Biochemist: The target is Immunity protein 70, from bacteria: MVGLSASYFWFPVGTGNFLHAFFSTISYNLEPNGWGTKYPFLMKRLYSGNLENKFVPALLEEVKEIRNLLEAIPPSKVIWDIEDLSKQPPWGNDISPEITSLANYFANNRGEDLFELFKRAIQTAIDYDLDLKIKSL

The starting nanobody, numbered sequentially along its chain, is: QVQLVESGGGLVQAGGSLRLSCAASGFSLSKTNTAWYRQAPGKEREWVAAINRKGTNIKYADSVKGRFTISRDNAKNTVYLQMNSLKPEDTAVYYCYVKVDNEYWGQGTQVTVSA

Modelled complex:
């Protein structure tokens, strides 16, 4: 189980593979020049495990832009693992008809939209002046 | 120098209410985030509620949402935890927590909820 952490706050995502699929999908579809070249706060700083509080507002702007751009990209463009393009989601093509783009493709183990989860974690880190981290349990 | 003192614990019947207080000295609560934790016998200390330094954001653990309310009185330099609809599983020692330069904990106040 991995998730976002800000001090005593925990925002569960799912498996490490699921979180990596979220990052893989973003990078493959939106970063033509390579991982983290367009969205360094998400794809490098936070992905490496810790984003200092002073950079959290910049992360918020990246996440907003990413969500907006992914709204135009069909769910079939999901990338489960950018390091092995032959890997497929565990559910294959059997997705809810309510999933209409890459922007609403990913939901956590409680059914929460992953972009909404990220926004909540980011806003909490802003409101409490905290660093934002990725952690495994 | 920095000190937190919890009070207001006790024995209460299930469905009852208690109000905990955390009086701070050596720093201003308006300059730091404050959290409540609890520790039941044989369990790890768990986060319960938090209020940010500005007082503009309040968060609760899922197990207490809708029953507990955190609040702060800056003039008294005190944080409160109003606990309503108490259940036996709320039985624990309750601690207030801040991080200034270091982490600081109060000594705790016992809450016991009988069936």
């Amino acid at each position: 189980m991995v998730g976002l952490s800000a001090s005593y706050f925990w925002f569960p995502v799912g498996t490490g593979n699921f979180l990596h699929a979220f990052f893989s999908t973003i990078s493959y579809n939106l970063e033509p020049n390579g991982w983290g070249t367009k969205y360094p706060f998400l794809m490098k700083r936070l992905y490496s495990g810790n984003l200092e509080n002073k950079f959290v507002p910049a992360l918020l702007e990246e996440v907003k832009e990413i969500r907006n751009l992914l709204e135009a990209i069909p769910p079939s463009k999901v990338i489960w693992d950018i390091e092995d393009l032959s890997k497929q989601p565990p559910w294959g093509n059997d997705i809810s008809p309510e999933i209409t783009s890459l922007a609403n493709y990913f939901a956590n183990n409680r059914g929460e939209d992953l972009f909404e989860l990220f926004k909540r974690a980011i806003q909490t880190a802003i409101d409490y002046d905290l660093d934002l981290k990725i952690k495994s349990l | 120098q920095v000190q937190l003192v919890e009070s207001g614990g006790g024995l209460v019947q299930a469905g009852g209410s208690l109000r905990l207080s955390c009086a701070a000295s050596g720093f201003s609560l308006s300059k730091t985030n404050t959290a409540w934790y609890r520790q039941a016998p044989g369990k790890e200390r768990e986060w319960v509620a938090a209020i940010n330094r500005k007082g503009t954001n309040i968060k609760y653990a899922d197990s207490v949402k809708g029953r507990f309310t955190i609040s702060r009185d800056n003039a008294k330099n005190t944080v409160y935890l109003q606990m309503n609809s108490l259940k036996p599983e709320d039985t624990a020692v309750y601690y207030c927590y801040v991080k200034v330069d270091n982490e600081y904990w109060g000594q705790g106040t016992q809450v016991t909820v009988s069936a």

The structures and binding outcomes here are all predicted, with none measured.

Would T34V, in CDR1, make the binder better?

Structural biologist: Probably not; predicted binding is worse. The binder's T34 has no stable contact with the target, and with valine the complex cannot be modelled reliably. Valine swaps a hydroxyl for a methyl, which might disturb the loop, but the contacts offer no explanation.

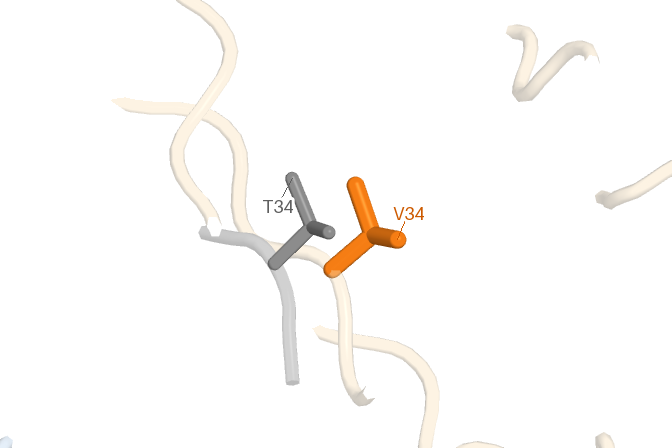
T34V, with the old side chain gray and the new one orange; target residues, blue in these close-ups, are too distant to appear. Here and below, any dashes link polar atoms that lie close in one sampled model; the discussion ignores those that don't recur across predictions.

Biochemist: Is the binder worse after I58M, in CDR2?

Structural biologist: No, it is predicted to bind better, so this candidate becomes the running best. Isoleucine and methionine both just graze the target's Y128. The unbranched, more flexible methionine may help the loop settle, though no new contact accounts for the gain.

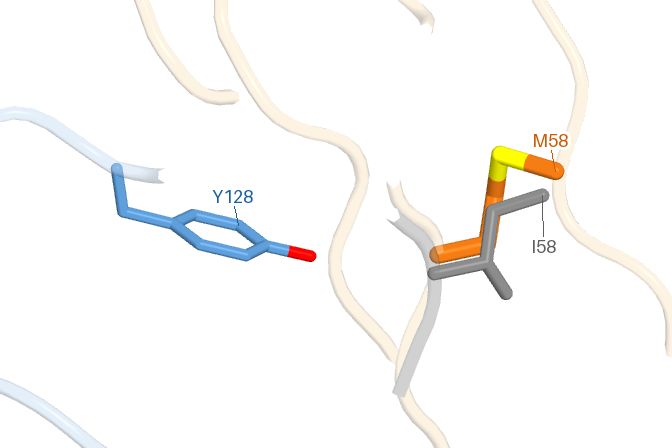
I58M beside the target's Y128.

Biochemist: Assess whether N52S, also in CDR2, damages binding.

Structural biologist: It does; predicted binding suffers badly. The binder's N52 hydrogen-bonds to the backbone of the target's D127 and rests against Y128. Serine gives no dependable binding arrangement. It can form hydrogen bonds, but may be too short to make this one.

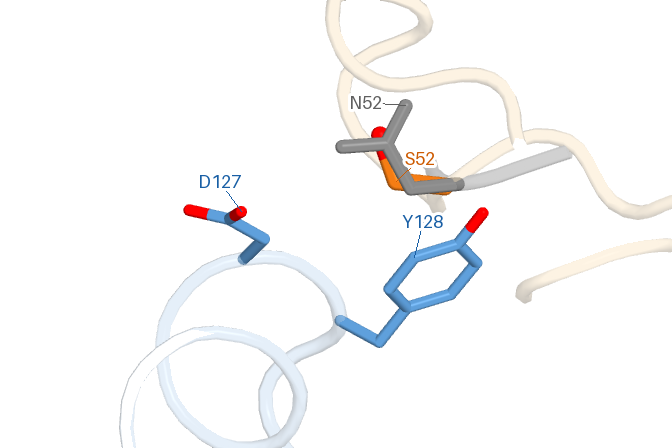
N52S with the target's D127 and Y128.

Biochemist: Is the K59W candidate a better binder than the running best?

Structural biologist: No, it is predicted to be far poorer. K59, in the binder's CDR2, lies against the target's F9 and Y128, where lysine's long carbon chain can cover aromatic surface. With tryptophan, the placement of the binder becomes uncertain. A broad, rigid ring may not fit where a flexible chain does.

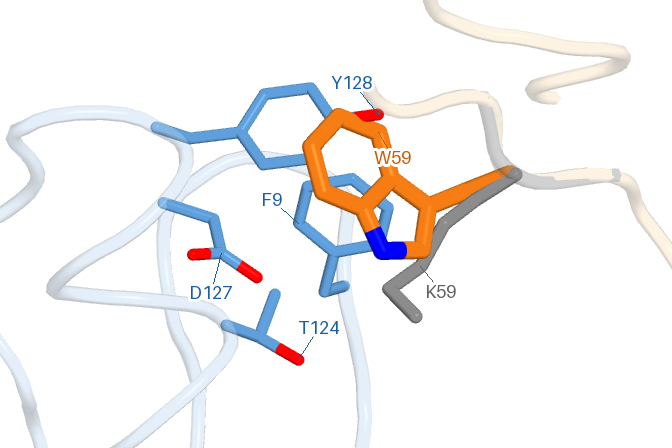
K59W laid onto the earlier design's pose, with the target's F9, T124, D127 and Y128.

Biochemist: Is K59R an upgrade?

Structural biologist: No, more of a sidegrade in the predictions, so K59 stays. Arginine keeps the packing against the target's F9 and Y128, and adds packing and a hydrogen bond with T124 and a salt bridge with D127. A long, flexible, positive side chain seems to suit this spot. The extra polar contacts may only repay the cost of shedding water.

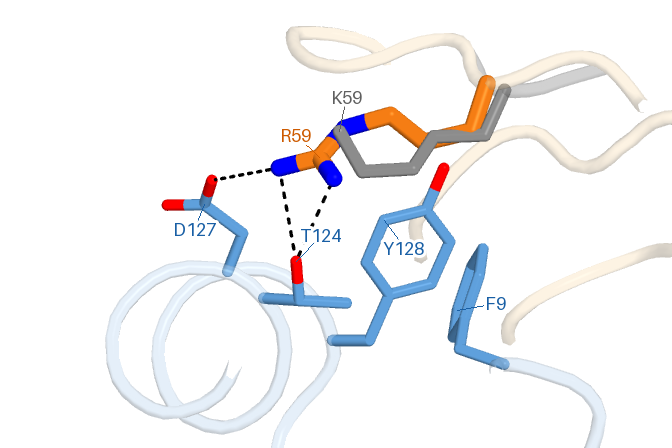
K59R among the target's F9, T124, D127 and Y128.

Biochemist: Is the binder improved by N33E, in CDR1?

Structural biologist: It appears not; predicted binding worsens sharply. The binder's N33 sits against the target's Y128 and hydrogen-bonds to its backbone. With glutamate, no convincing complex emerges. It is longer, negatively charged and unable to donate a hydrogen bond, and any of these could matter.

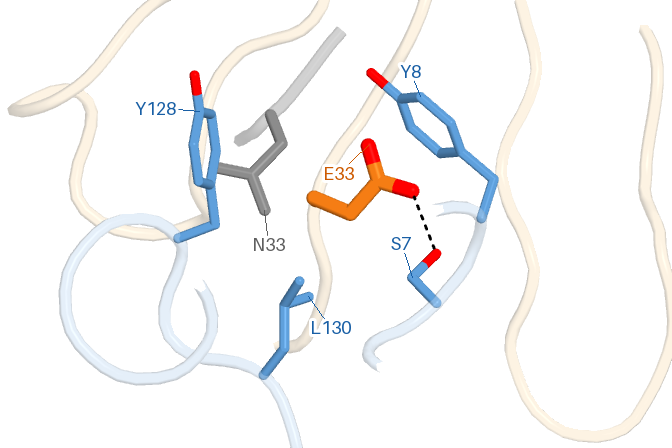
N33E near the target's S7, Y8, Y128 and L130.

Biochemist: Would Y97G, in CDR3, make the binder better?

Structural biologist: Probably not; it looks much worse. The binder's Y97 packs against the target's Y8, and the glycine candidate has no reliable docking position. Removing the ring probably leaves a gap beside Y8, and glycine may also loosen the binder's backbone.

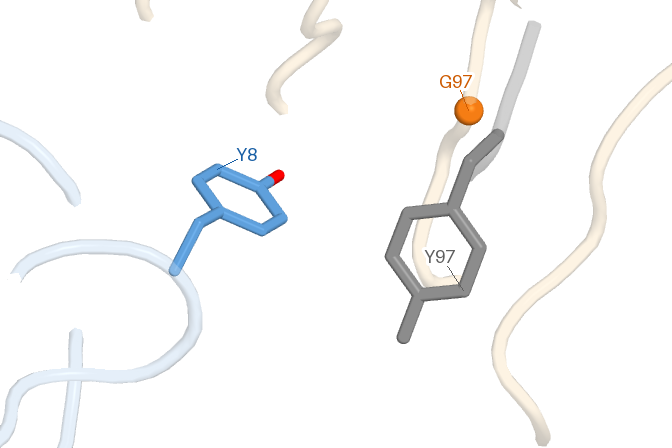
Y97G beside the target's Y8.

Biochemist: Does V100L, also in CDR3, leave the binder worse than the running best?

Structural biologist: No, it is expected to bind better, and L100 joins M58 in the running best. Neither valine nor leucine keeps a steady hold on the target, so the contacts leave this unexplained. An indirect effect on the shape of CDR3 is possible.

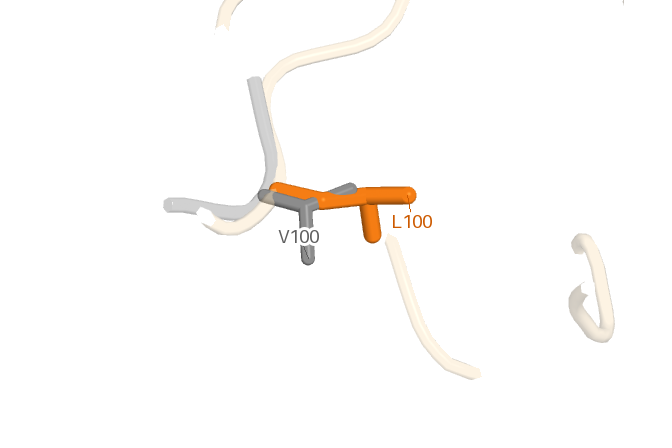
V100L, with no target residue close enough to be drawn.

Biochemist: Assess whether N52H damages binding.

Structural biologist: It does; the predicted loss is large. The binder's asparagine bonds to the target's D127 backbone and packs against Y128, whereas histidine yields no trustworthy model of the complex. Its ring can donate a hydrogen bond, but probably presents it at a different angle and needs more room.

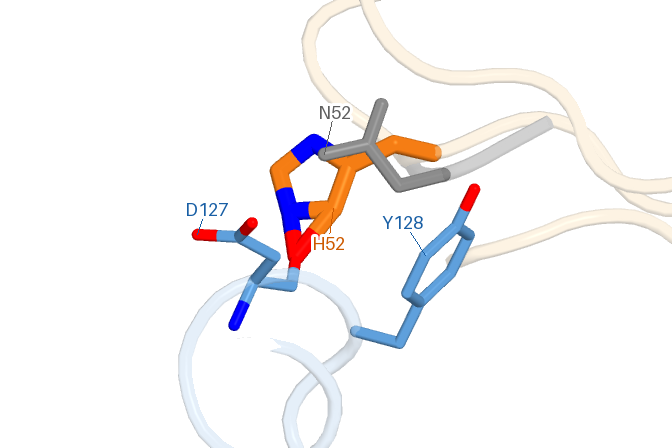
N52H next to the target's D127 and Y128.

Biochemist: Does the N52A candidate beat the running best?

Structural biologist: No, it is a far poorer binder in the predictions, with no well-defined position on the target. Alanine's methyl cannot bond to the target's D127 backbone and offers little surface to Y128. Since small replacements fare badly too, crowding alone seems unlikely to explain this position.

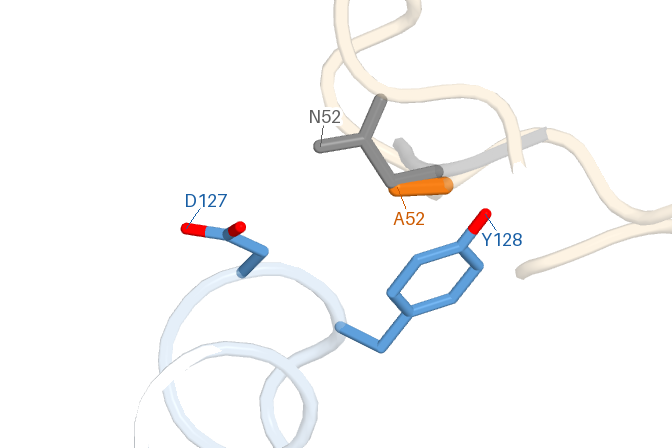
N52A with the target's D127 and Y128.

Biochemist: Is N33D an upgrade?

Structural biologist: No, a large predicted downgrade, and the bound arrangement is left in doubt. Aspartate nearly matches asparagine in shape, so the extra length of glutamate is probably not the whole story. Both acids add negative charge and lack the amide NH2 that likely bonds to the backbone of the target's Y128.

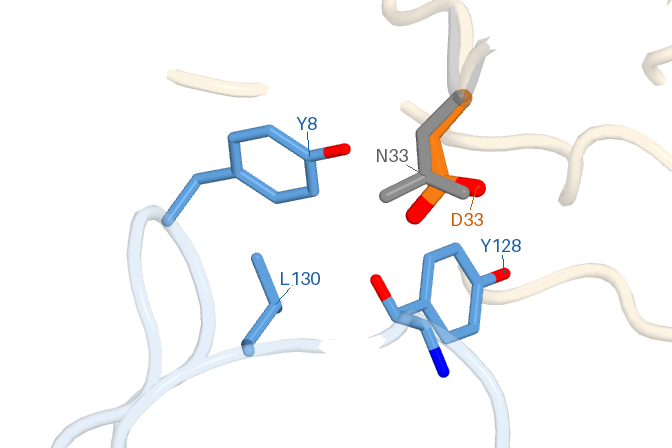
N33D laid onto the earlier design's pose, with the target's Y8, Y128 and L130.

Biochemist: Is the binder improved by N57S, in CDR2?

Structural biologist: It appears so; predicted binding improves, and S57 enters the running best. The binder's N57 packs against and hydrogen-bonds to the target's D127 and Y128. Serine gives up D127 but keeps the Y128 packing, along with hydrogen bonds to Y128 from both its side chain and backbone.

The binder's framework residue D62 also regains a salt bridge with the target's R110, present in the starting design but absent just before this mutation. Perhaps the smaller polar side chain lets the binder seat more comfortably.

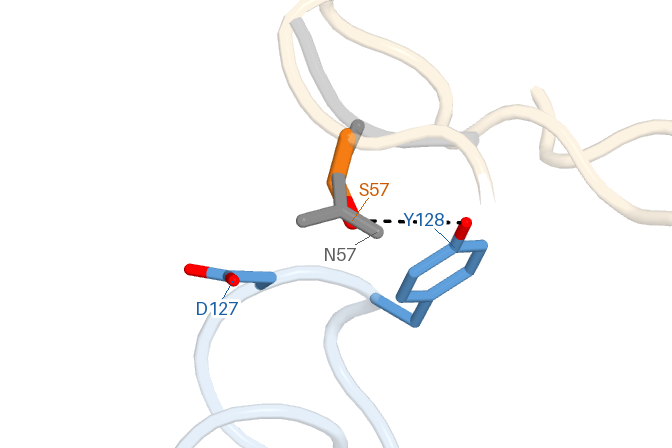
N57S beside the target's D127 and Y128.

Biochemist: Would S57A make the binder better?

Structural biologist: Probably not; it looks far worse. Alanine keeps the backbone hydrogen bond to the target's Y128 and packs against D127 and Y128, but loses the side-chain bond. The binder's K59 picks up packing with the target's T124, while D62 loses its salt bridge to R110. Small size alone seems insufficient, which points to a role for serine's hydroxyl.

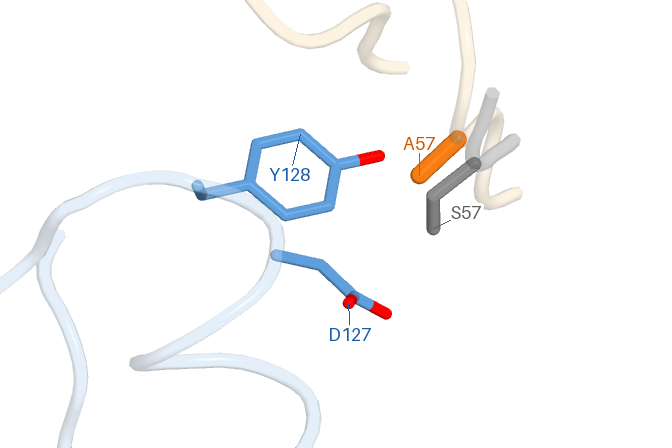
S57A with the target's D127 and Y128.

Biochemist: Is the binder worse after S57R than the running best?

Structural biologist: Yes, it is predicted to bind much worse. Arginine forms a salt bridge with the target's D127, packs against D127 and Y128, and keeps the backbone bond to Y128. The binder's K59 also gains packing with the target's T124 and a backbone hydrogen bond with Y128.

Yet, as with alanine, the side-chain bond to Y128 and the bridge from the binder's D62 to R110 both disappear. Those shared losses may outweigh the added contacts.

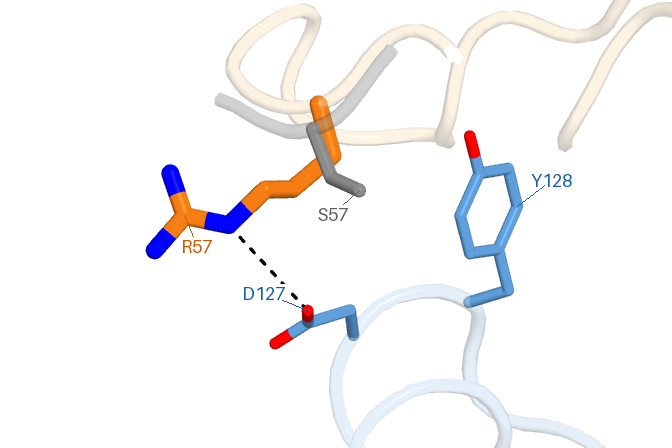
S57R next to the target's D127 and Y128.

Biochemist: Assess whether N52R damages binding.

Structural biologist: It does; binding is expected to suffer severely, and no credible complex is found. The target's D127 and D129 might seem to invite a positive charge, but the binder's N52 bonds to backbone and lies against Y128. Serine, histidine, alanine and arginine all do badly, suggesting a need for the amide's particular reach and geometry.

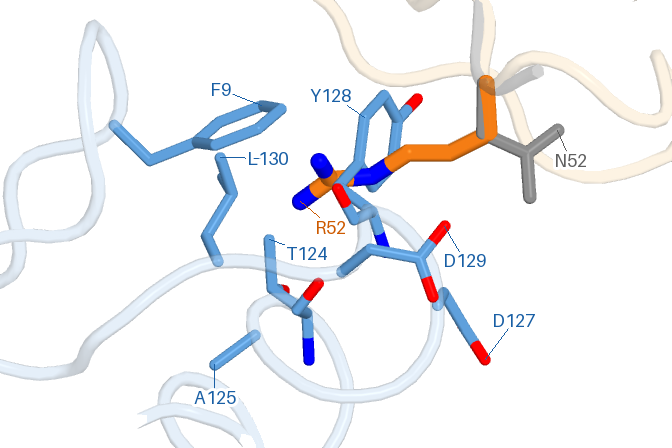
N52R laid onto the earlier design's pose, with target residues including D127, Y128 and D129.

Biochemist: Is the N33P candidate a better binder than the running best?

Structural biologist: No, it is predicted to be much poorer, and where it would sit is unclear. Proline cannot replace the side-chain hydrogen bond to the target's Y128 backbone, and it may distort CDR1. It is uncharged, so the likeliest common thread with the acids is the missing donor.

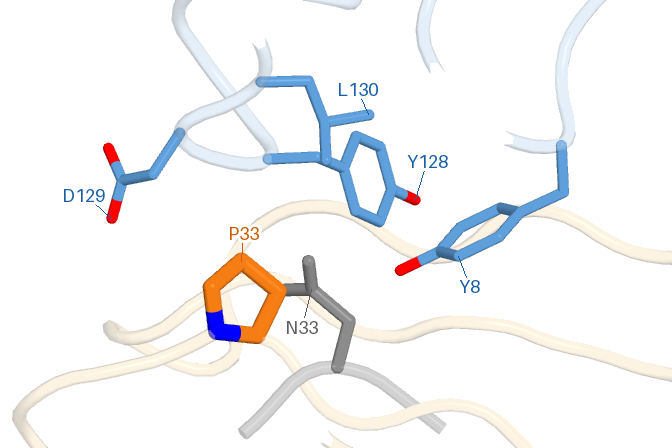
N33P near the target's Y8, Y128, D129 and L130.

Biochemist: Is I51F, in CDR2, an upgrade?

Structural biologist: No, a steep downgrade in predicted binding. Both isoleucine and phenylalanine only brush the target's Y128, so the contacts don't reveal why. This position usually points into a nanobody's core, where a larger ring could displace the binder's neighboring A50 and N52.

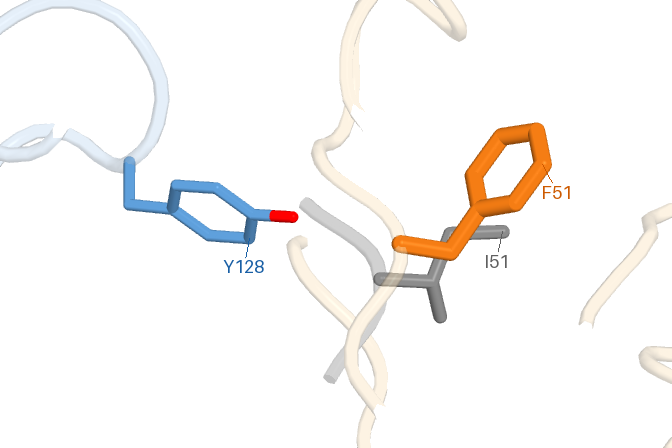
I51F beside the target's Y128.

Biochemist: Which design comes out best overall?

Structural biologist: The one carrying N57S/I58M/V100L. It is predicted to bind far better than the starting design, although the modelled interface is only moderately confident. Its sequence is: QVQLVESGGGLVQAGGSLRLSCAASGFSLSKTNTAWYRQAPGKEREWVAAINRKGTSMKYADSVKGRFTISRDNAKNTVYLQMNSLKPEDTAVYYCYVKLDNEYWGQGTQVTVSA

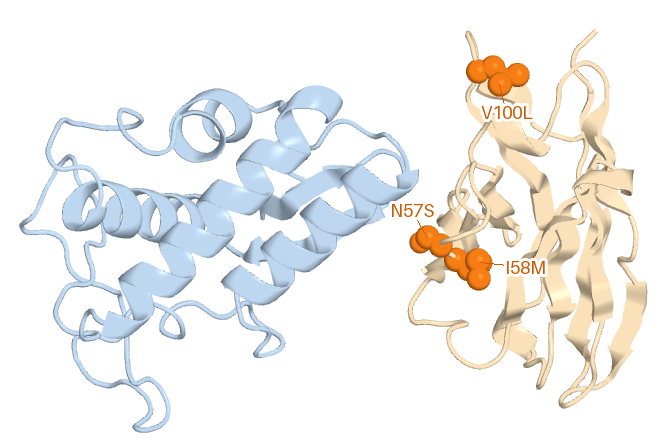
The whole final complex, with the target pale blue, the binder pale orange and the side chains that differ from the start as orange spheres.

Biochemist: What does this target want from a binder?

Structural biologist: The predictions favor a close fit around the target's Y128, Y8 and F9. Near Y128, they prefer compact, neutral hydrogen-bonding side chains on the binder: asparagine at 33 for the Y128 backbone, asparagine at 52 for the D127 backbone, and serine at 57 for Y128 itself. Position 59 suits a long, flexible lysine or arginine against F9 and Y128, and 97 favors keeping its aromatic ring against Y8.

The binder's A35, Y37, W47 and A50 complete the packing around those aromatics, while its R53 and D62 pair with the target's D129 and R110. None of these is mutated here, so their preferences remain open. M58 and L100 are favored for reasons the contacts don't show.

The predictions argue against acids or proline at 33, any of the replacements tried at 52, alanine or arginine at 57, bulky rings at 51 and 59, valine at 34 and glycine at 97. Adding a salt bridge to the target's D127 brings no predicted gain from either 57 or 59, so preserving the hydrogen bonds around Y128 looks the safer priority.